The target is an anti-sigma factor antagonist from Bdellovibrionales: MTKNIGIKIEDNGKAKVVSIEGLLDAPMASAVHERLYDVLEGDTSTLIFNLENLEYISSAGLRVLLYSAQKMQAKKGKTALCKLPKNVQRVLDISGLNTVFTIYPDVSEAIAAMA

The starting binder is a nanobody (VHH): EVQLVESGGGLVQPGGSLRLSCAASGFTFDVLQTSWVRQAPGKGLEWVSYIIPEFNLINYADSVKGRFTISRDNSKNTLYLQMNSLRAEDTASYYCARLTDDSPALFVWGQGTLVTVSS

In silico complex, binder last:
């Protein structure tokens, strides 16, 4: 059994809140993808990533977040990123990926806006 | 080693067109995000466009939408930016940037190519 330290998925009303901490590197991106399979294929309508404790993100990490957003959009759901560390926010701003993701300061605001 | 070399900049009149090229070596334009970014004199970096082949995504900044077109030619390992209906505010150094495979995620940049839109 693979241990997915640093990934936490919680129900919060009509949303799934996925907290990722530490390094979102290639192994962790694969683990997130595995943990989210049923959420992305199921009837969950709102997916929120809490990135408060993320130390940094790899290209594989960005790709799994992009994949999740695209799968949610395909089933007319919503995806948000919350509490981005400055280094992650800079990567999104420079790359233009902030046009793909909806970003909120915290999970409470994301839930309020997307409910 | 990943290297990016931009070319095709120059002096052009308002309303004119230019095509920028970004030749890549050390990787292929097959999966990862590649972007055009510009820096006007005395200003910060401004994202212009990206292509993300893995997800079939192409997007543009509002300031250039409808006028600029990003494309790639995988057989030549080259990224392009076709710029039409150029305006004075498009004057900038244009950079090709590629998302690395490294941890943390970083962009590798070329040296840039200067576009000047002036009468």
């Amino acid at each position: 059994m693979t241990k997915n330290i640093g990934i936490k998925i919680e129900d919060n009303g009509k949303a799934k809140v996925v907290s990722i901490e530490g390094l979102l590197d290639a192994p962790m991106a694969s683990a997130v993808h595995e943990r989210l399979y049923d959420v992305l294929e199921g009837d969950t309508s709102t997916l929120i990533f809490n990135l408060e404790n993320l130390e940094y993100i790899s290209s594989a990490g960005l790709r799994v977040l992009l994949y999740s957003a695209q799968k949610m959009q395909a089933k007319k759901g919503k995806t948000a990123l919350c509490k981005l560390p400055k280094n992650v926010q800079r990567v999104l701003d420079i790359s233009g990926l902030n046009t793909v993701f909806t970003i909120y300061p915290d999970v409470s605001e994301a839930i309020a806006a997307m409910a | 080693e990943v290297q990016l070399v931009e070319s095709g900049g120059g002096l052009v009149q308002p309303g004119g067109s230019l095509r920028l090229s970004c030749a890549a070596s050390g990787f292929t334009f097959d999966v990862l995000q590649t972007s055009w970014v510009r820096q006007a004199p005395g200003k910060g970096l401004e994202w212009v466009s990206y292509i993300i082949p893995e997800f079939n995504l192409i997007n543009y900044a509002d300031s250039v939408k409808g006028r600029f077109t990003i494309s790639r030619d995988n057989s030549k390992n080259t990224l392009y930016l076709q710029m039409n209906s150029l305006r004075a505010e498009d004057t900038a150094s244009y950079y090709c940037a590629r998302l690395t495979d490294d941890s943390p995620a970083l962009f590798v940049w070329g040296q840039g190519t200067l576009v000047t839109v002036s009468s």

The site spans target helices bearing Ser59, Arg63, Leu66, Ile94 and Ser95, along with a loop bearing Tyr56. All three CDR loops of the binder meet this surface, as do its framework residues Trp47 and Trp109. Numbering is sequential along each chain, not by an antibody scheme, and residues are the binder's unless marked as the target's. Every structure and effect described here is computed, not measured.

## Step 1: Asn59Arg and Ser103Leu

In the starting design, our first baseline, Asn59 in CDR2 hydrogen-bonds to target Thr99, while Ser103 in CDR3 grazes target Asp25, Tyr56 and Ser58. If Asn59Arg and Ser103Leu are applied, predicted binding goes down. Leucine rests against all of serine's neighbours plus target Leu23 and Ile57, but arginine loses the hydrogen bond and Leu57 leaves target Gln70. The CDR2 losses may outweigh the added packing.

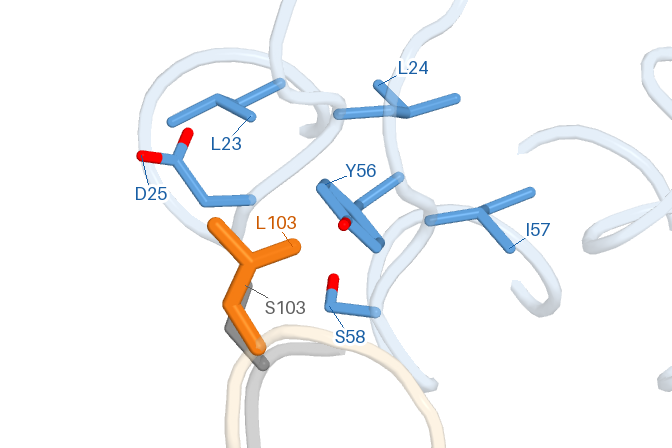
Ser103Leu is shown near target Leu23, Asp25 and Tyr56, with the old side chain gray, the new one orange and target residues blue. Each close-up shows one of several predicted models, with close polar atoms joined by dashes; the text goes by what most predictions agree on, which may be fewer bonds.

## Step 2: Tyr50Lys and Asn59Arg

Tyr50 in CDR2 lies against target Gly96 and, like Asn59, hydrogen-bonds to target Thr99. Under the Tyr50Lys and Asn59Arg variant, interaction is predicted to be disfavoured. No reliable pose emerges, though long, positively charged side chains plausibly suit this uncharged patch poorly.

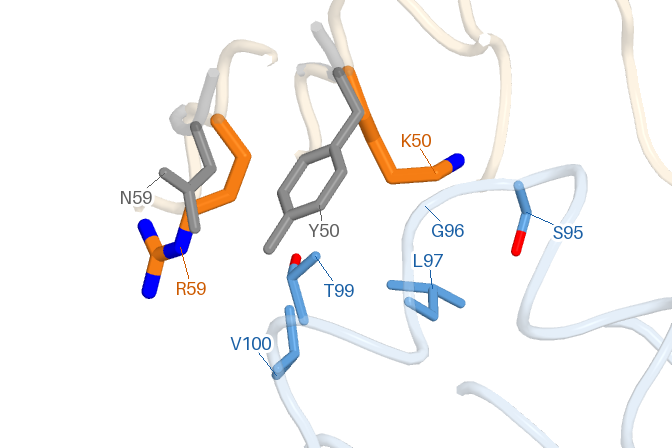
Tyr50Lys and Asn59Arg are shown with target Gly96 and Thr99.

## Step 3: Leu57Ile and Asp101Glu

Leu57 in CDR2 contacts target Gln70, and Asp101 in CDR3 skims target Ser59. Leu57Ile and Asp101Glu, applied together, yield a looser predicted binder. Both mutations are conservative, and the modelled complex is too uncertain to explain the drop.

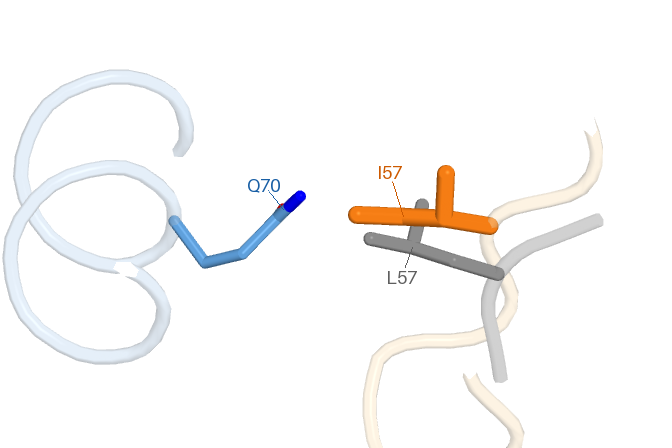
Leu57Ile is shown beside target Gln70.

## Step 4: Thr100Gly and Ser103Pro

Thr100 in CDR3 hydrogen-bonds through its backbone to target Ser59, and Ser103 sits lightly near target Tyr56. The variant with Thr100Gly and Ser103Pro is predicted to bind better, and becomes the baseline.

Gly100 bonds backbone to backbone with target Ser59, and Pro103 settles against target Tyr56. Ser35 gains a hydrogen bond to the backbone of target Ser95, and Tyr50 reaches target Val100, although some contacts go, including Ala105's backbone bond to target Ile57. Flexible glycine and rigid proline may together reseat the loop, but their contributions cannot be separated.

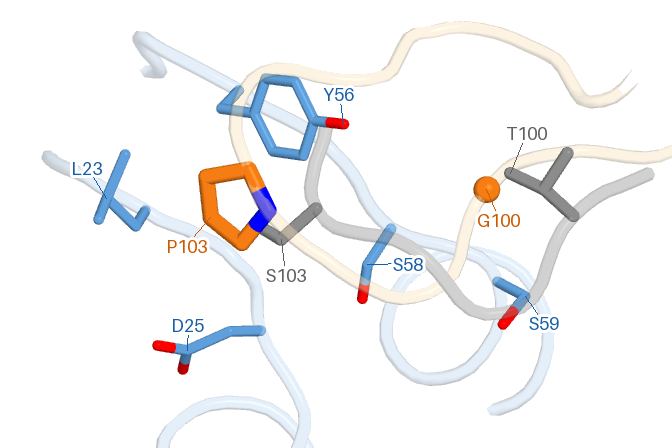
Thr100Gly and Ser103Pro are shown with target Tyr56 and Ser59.

## Step 5: Ser35Met and Glu54Phe

Ser35 in CDR1 bonds to the backbone of target Ser95, and Glu54 in CDR2 forms a salt bridge with target Arg63. Against the baseline, the predicted outcome for Ser35Met with Glu54Phe is a large loss. There is no dependable pose, but methionine lacks serine's hydroxyl and phenylalanine has no charge, so both polar links are probably forfeited.

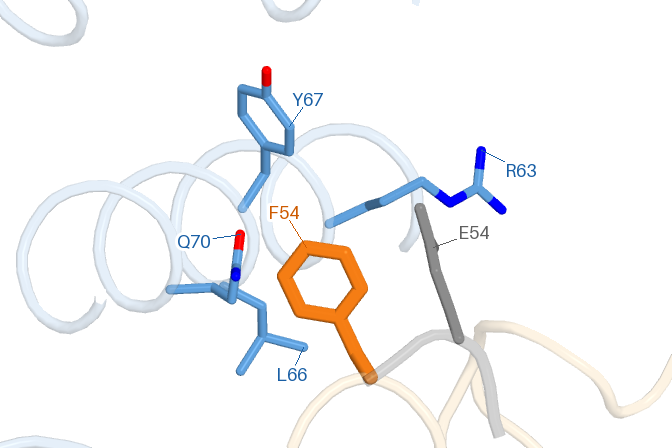
Glu54Phe is shown with target Arg63, Leu66, Tyr67 and Gln70.

## Step 6: Leu106Ile and Phe107Tyr

In CDR3, Leu106 touches target Tyr56, and Phe107 covers target Val91, Ile94 and Ser95. If Leu106Ile and Phe107Tyr are applied, binding is expected to fall. Tyrosine keeps the packing and adds hydrogen bonds to target Ser95 and the backbone of target Val91, while Ile106 finds no lasting partner. The new bonds may not repay the lost contact and the cost of taking a hydroxyl out of water.

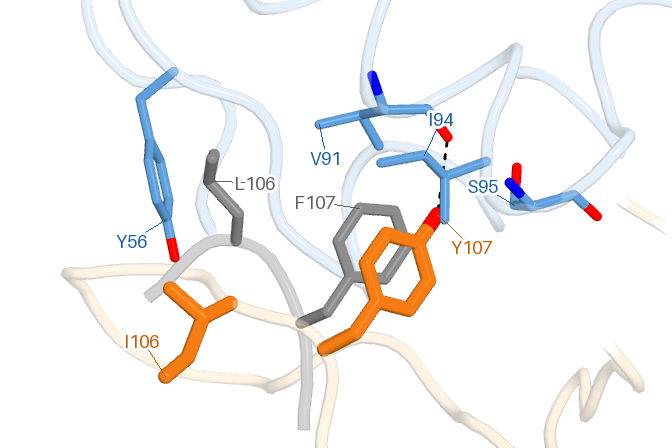
Leu106Ile and Phe107Tyr are shown with target Tyr56, Val91, Ile94 and Ser95.

## Step 7: Tyr50Val and Phe55Ile

Tyr50 spans target Gly96, Leu97 and Val100 while bonding to target Thr99, and Phe55, also in CDR2, lies along target Leu66, Tyr67 and Gln70. With Tyr50Val and Phe55Ile, the modelled interaction is disfavoured. Val50 only brushes target Ser95, and Ile55 retains just target Gln70. Smaller, branched side chains seem unable to cover what the rings do.

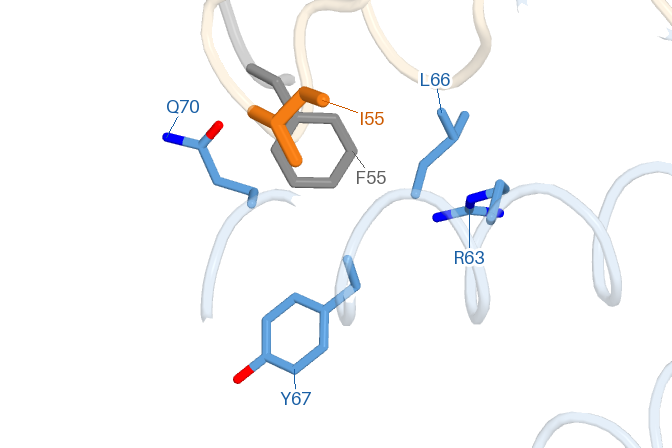
Phe55Ile is shown with target Leu66, Tyr67 and Gln70.

## Step 8: Tyr50Val and Asp101Leu

Tyr50Val again replaces the ring beside target Gly96, and Asp101Leu removes a charge at the fringe of target Ser58 and Ser59. The pair yields a looser predicted binder. Neither new side chain makes more than glancing contact, and Gly100 loses its bond to target Ser59. The missing tyrosine, shared with the previous step, is a likely cause, though it is not tested alone.

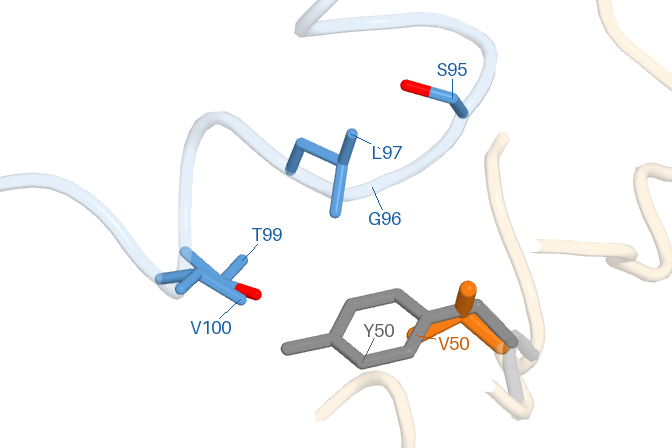
Tyr50Val is shown with target Gly96, Leu97, Thr99 and Val100.

## Step 9: Pro104Ser and Ala105Val

In CDR3, Pro104 hardly reaches target Tyr56, while the backbone of Ala105 hydrogen-bonds to it. The variant with Pro104Ser and Ala105Val binds better in the prediction, and both mutations join the baseline.

Ser104 has no stable contact, and Val105 only grazes target Tyr56. The gains lie elsewhere: Gln33 meets target Leu62, framework Leu45 meets target Ile94, and the Gly100 backbone bonds to target Tyr56. This suggests an indirect benefit through loop shape.

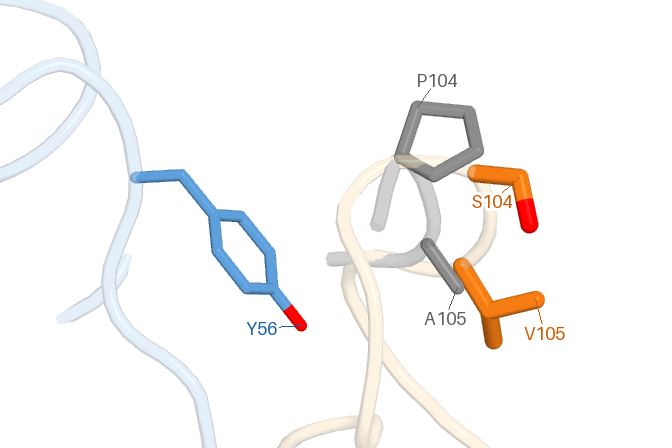
Pro104Ser and Ala105Val are shown beside target Tyr56.

## Step 10: Tyr50Glu and Phe107Val

Tyr50 and Phe107 cover neighbouring patches, around target Leu97 and target Ile94 respectively. The computed outcome for Tyr50Glu with Phe107Val is a large loss relative to the baseline. No trustworthy pose results. Removing both rings and bringing a charge to a largely nonpolar surface probably undermines the packing.

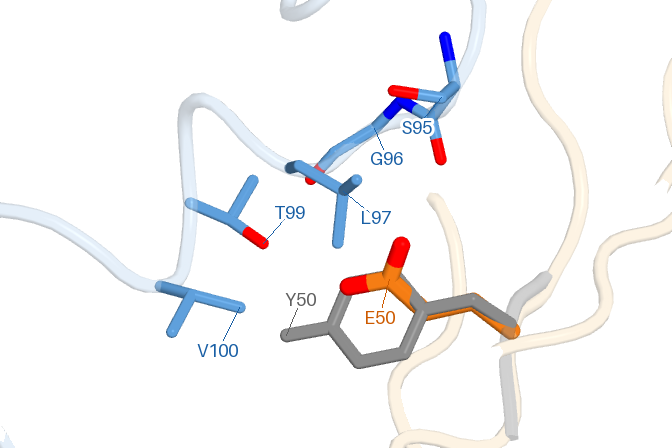
Tyr50Glu is shown near target Gly96, Leu97 and Thr99, with the variant laid onto the earlier design's pose.

## Step 11: Pro103Gly and Phe107Asn

Pro103 now rests on target Leu23 and Tyr56, and Phe107 on target Val91, Ile94 and Ser95. If Pro103Gly and Phe107Asn are applied, predicted binding drops sharply. Gly103 merely skims the target, Asn107 holds no contact, and Ser35 lets go of target Ser95. A floppier loop and a polar group in place of a hydrophobic one could both contribute.

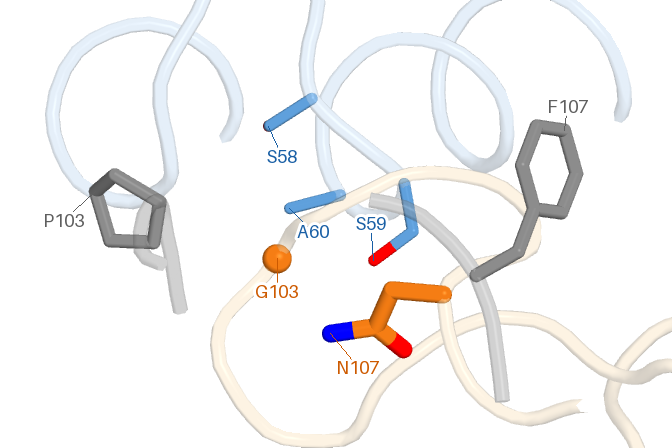
Pro103Gly and Phe107Asn are shown with target Ser58, Ser59 and Ala60, with the old binder laid onto the new pose.

## Step 12: Gly100Thr and Phe107Leu

The Gly100 backbone bonds to target Tyr56 and Ser59, while Phe107 occupies the patch around target Ile94. Under Gly100Thr and Phe107Leu, interaction is predicted to be strongly disfavoured. Thr100 keeps only the bond to target Ser59, and Leu107 touches only target Ile94. Gln33, Glu54 and Leu99 also lose packing, which suggests a shift in how the binder sits.

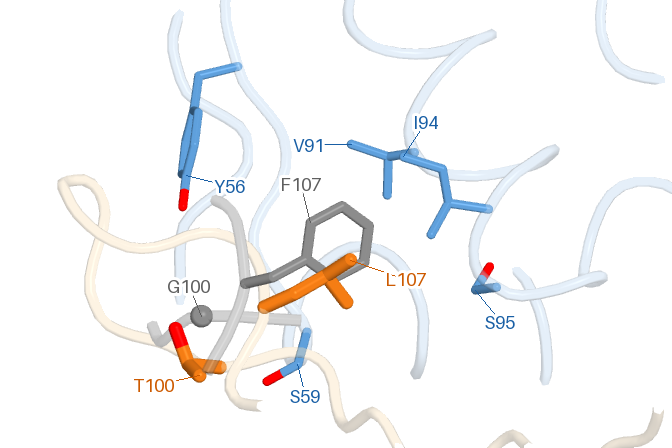
Gly100Thr and Phe107Leu are shown with target Tyr56, Ser59, Val91 and Ile94.

## Step 13: Gly100Thr and Val105Ala

Gly100Thr and Val105Ala restore starting residues near target Tyr56, which Gly100 bonds to and Val105 brushes. Together they yield a looser binder in the model. The bond to target Tyr56 goes, as do the Gln33 and Leu45 contacts gained in step 9, although Asp101 adds bonds to target Ser58 and Ser59. Threonine may restrict a backbone shape that glycine allows.

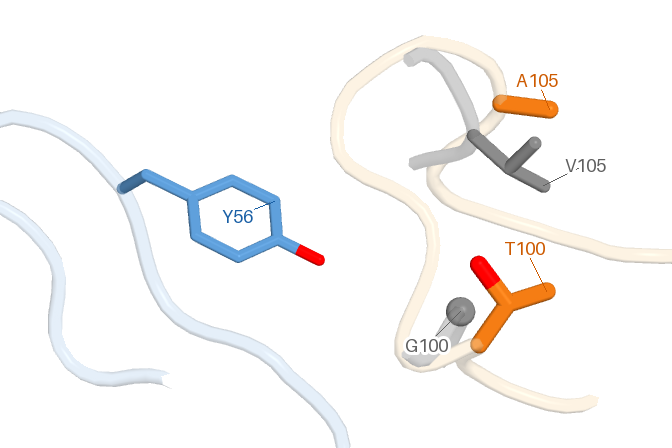
Gly100Thr and Val105Ala are shown beside target Tyr56.

## Step 14: Glu54Trp and Pro103Leu

Glu54 pairs with target Arg63, and Pro103 sits against target Leu23 and Tyr56. The variant with Glu54Trp and Pro103Leu is predicted to bind far worse. Despite their size, neither replacement keeps a steady contact. Losing both the charge pair and proline's constraint on the loop is a plausible explanation.

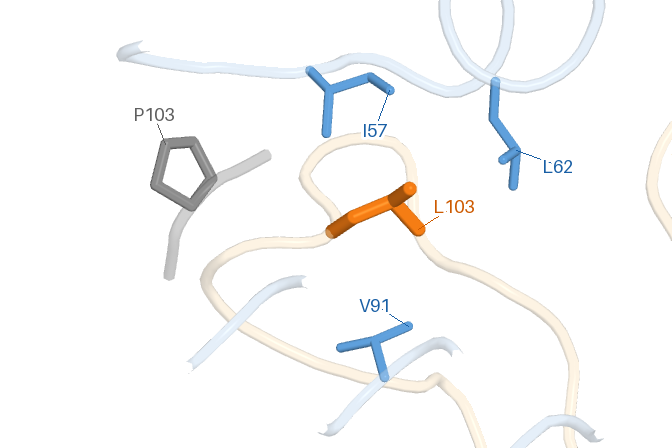
Pro103Leu is shown with target Ile57, Leu62 and Val91, with the old binder laid onto the new pose.

## Step 15: Arg98Gln and Asp102Ala

In CDR3, Arg98 just reaches target Ser59, and Asp102 bonds through its backbone to target Tyr56. The predicted outcome for Arg98Gln with Asp102Ala is a loss against the baseline. Ala102 keeps that bond, Gln98 has no stable partner, and Gln33 and Ser35 lose some packing. The local contacts do not explain the result, though the charged residues may help shape the loop.

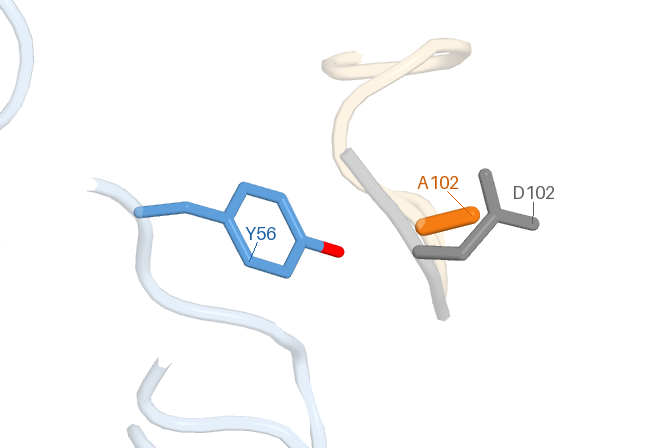
Asp102Ala is shown beside target Tyr56.

## Step 16: Gly100Thr and Phe107Tyr

Gly100 links to target Tyr56 and Ser59, and Phe107 to target Val91, Ile94 and Ser95. If Gly100Thr and Phe107Tyr are applied, computed binding falls steeply. Thr100 loses the backbone bonds, and Tyr107 touches only target Ser95, without the hydrogen bonds of step 6. What position 107 can reach appears to depend on the rest of the loop.

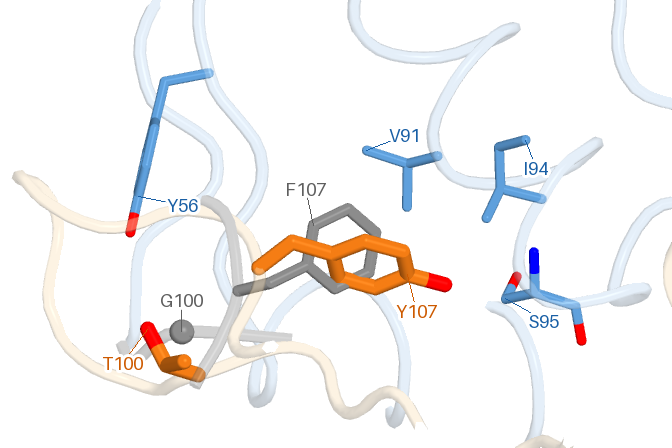
Gly100Thr and Phe107Tyr are shown with target Tyr56, Val91, Ile94 and Ser95.

## Step 17: Leu106Asp and Phe107Leu

Leu106 leans on target Tyr56, and Phe107 on target Val91, Ile94 and Ser95. Under Leu106Asp and Phe107Leu, interaction is predicted to be favoured, and this variant becomes the baseline.

Asp106 contacts target Val91, Leu107 holds target Val91 and Ile94, and framework Val37 now reaches target Ile94 too. Trp47 and Asn59 give up their contacts with target Thr99. The smaller leucine may let the framework approach, but it also features in the large loss of step 12, so its value seems to depend on the accompanying mutation.

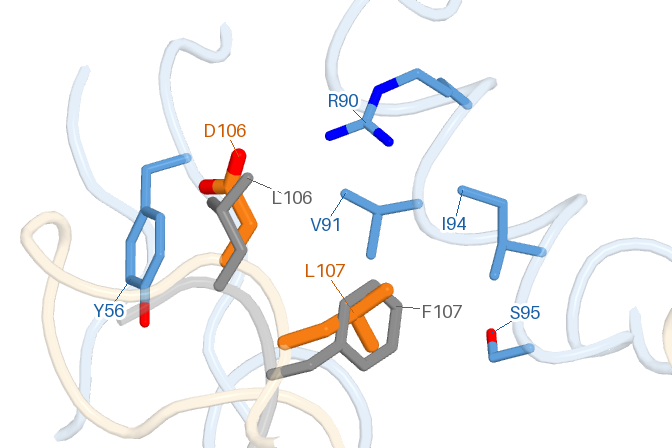
Leu106Asp and Phe107Leu are shown with target Tyr56, Arg90, Val91 and Ile94.

## Step 18: Pro53Glu and Leu57Phe

In CDR2, Pro53 has no regular target contact, and Leu57 grazes target Leu66 and Val100. Pro53Glu and Leu57Phe yield a much looser predicted binder. Phe57 meets target Gln70, Glu53 stays unengaged, and Tyr50 loses target Leu97. These modest changes hardly explain so large a drop; proline may be supporting the shape of CDR2.

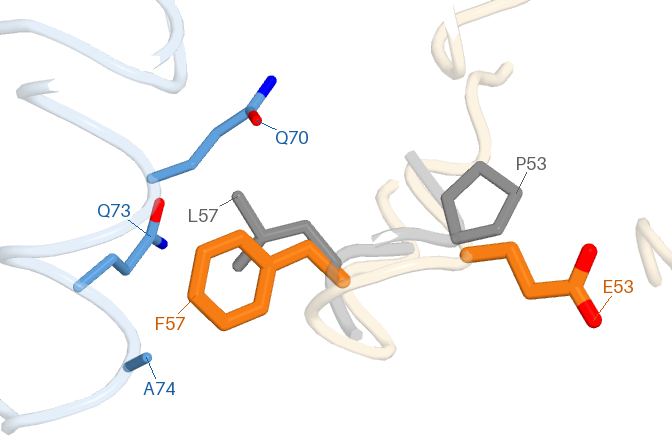
Pro53Glu and Leu57Phe are shown with target Gln70, Gln73 and Ala74, with the old binder laid onto the new pose.

## Step 19: Ile52Val and Arg98Lys

Ile52 in CDR2 presses on target Leu66, and Arg98 lightly touches target Ser59. The variant with Ile52Val and Arg98Lys is predicted to bind about the same, so the baseline stays. Val52 only skims target Leu66 and Leu97, Lys98 keeps arginine's charge and light contact, and Asn59 regains its bond to target Thr99. Small gains and losses may cancel.

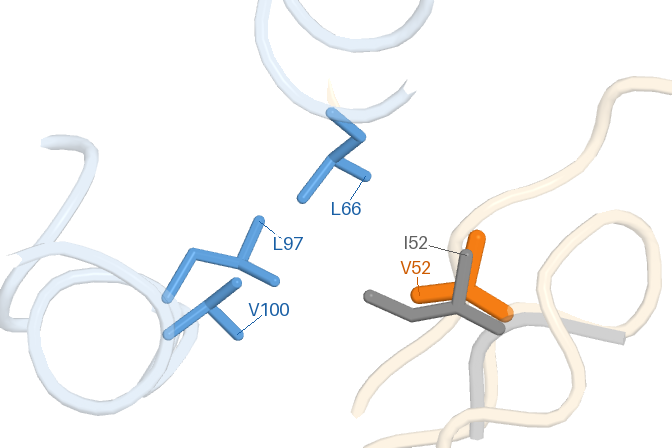
Ile52Val is shown with target Leu66, Leu97 and Val100.

## The resulting design

The best design is the baseline from step 17: EVQLVESGGGLVQPGGSLRLSCAASGFTFDVLQTSWVRQAPGKGLEWVSYIIPEFNLINYADSVKGRFTISRDNSKNTLYLQMNSLRAEDTASYYCARLGDDPSVDLVWGQGTLVTVSS

It carries Thr100Gly, Ser103Pro, Pro104Ser, Ala105Val, Leu106Asp and Phe107Leu, all in CDR3. Its predicted binding is far better than the starting design's, and its interface is modelled with confidence.

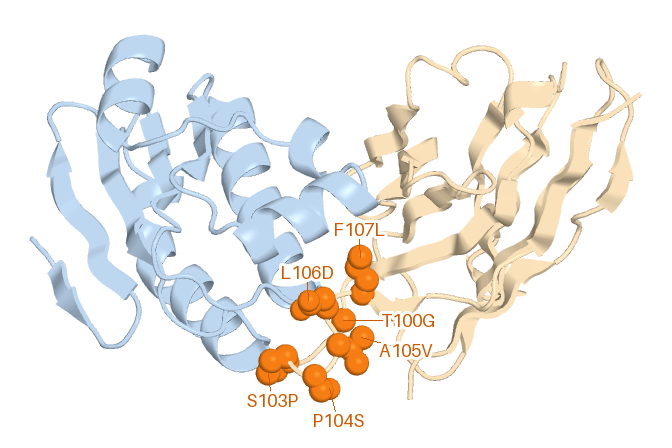
The final complex is shown with the target pale blue, the binder pale orange and the side chains that differ from the start as orange spheres.

## What the target wants

In CDR2, the predictions favour aromatic rings and a well-placed acid: Tyr50 across target Gly96, Leu97 and Val100 with a hydrogen bond to target Thr99, Phe55 along target Leu66, Tyr67 and Gln70, and Glu54 opposite target Arg63. Ser35 and Trp47 supply hydrogen bonds to the backbone of target Ser95, while hydrophobic Val37, Leu45 and Trp109 gather around target Ile94.

In CDR3, they favour Leu99 against target Leu62 and Val91, glycine at 100 for backbone bonds to target Tyr56 and Ser59, and proline at 103 against target Leu23 and Tyr56. Ser104 with Val105 appears to help through loop shape. Position 107 does best with a hydrophobic side chain reaching target Val91 and Ile94, especially leucine paired with Asp106.

Because the mutations come in pairs, advice on any single position is an inference. With that caution, the predictions argue against shrinking or charging position 50, replacing Glu54 with an aromatic residue, restoring threonine at 100, removing Pro103, or putting valine or a polar residue at 107. They favour a well-seated binder over extra contacts at any one side chain.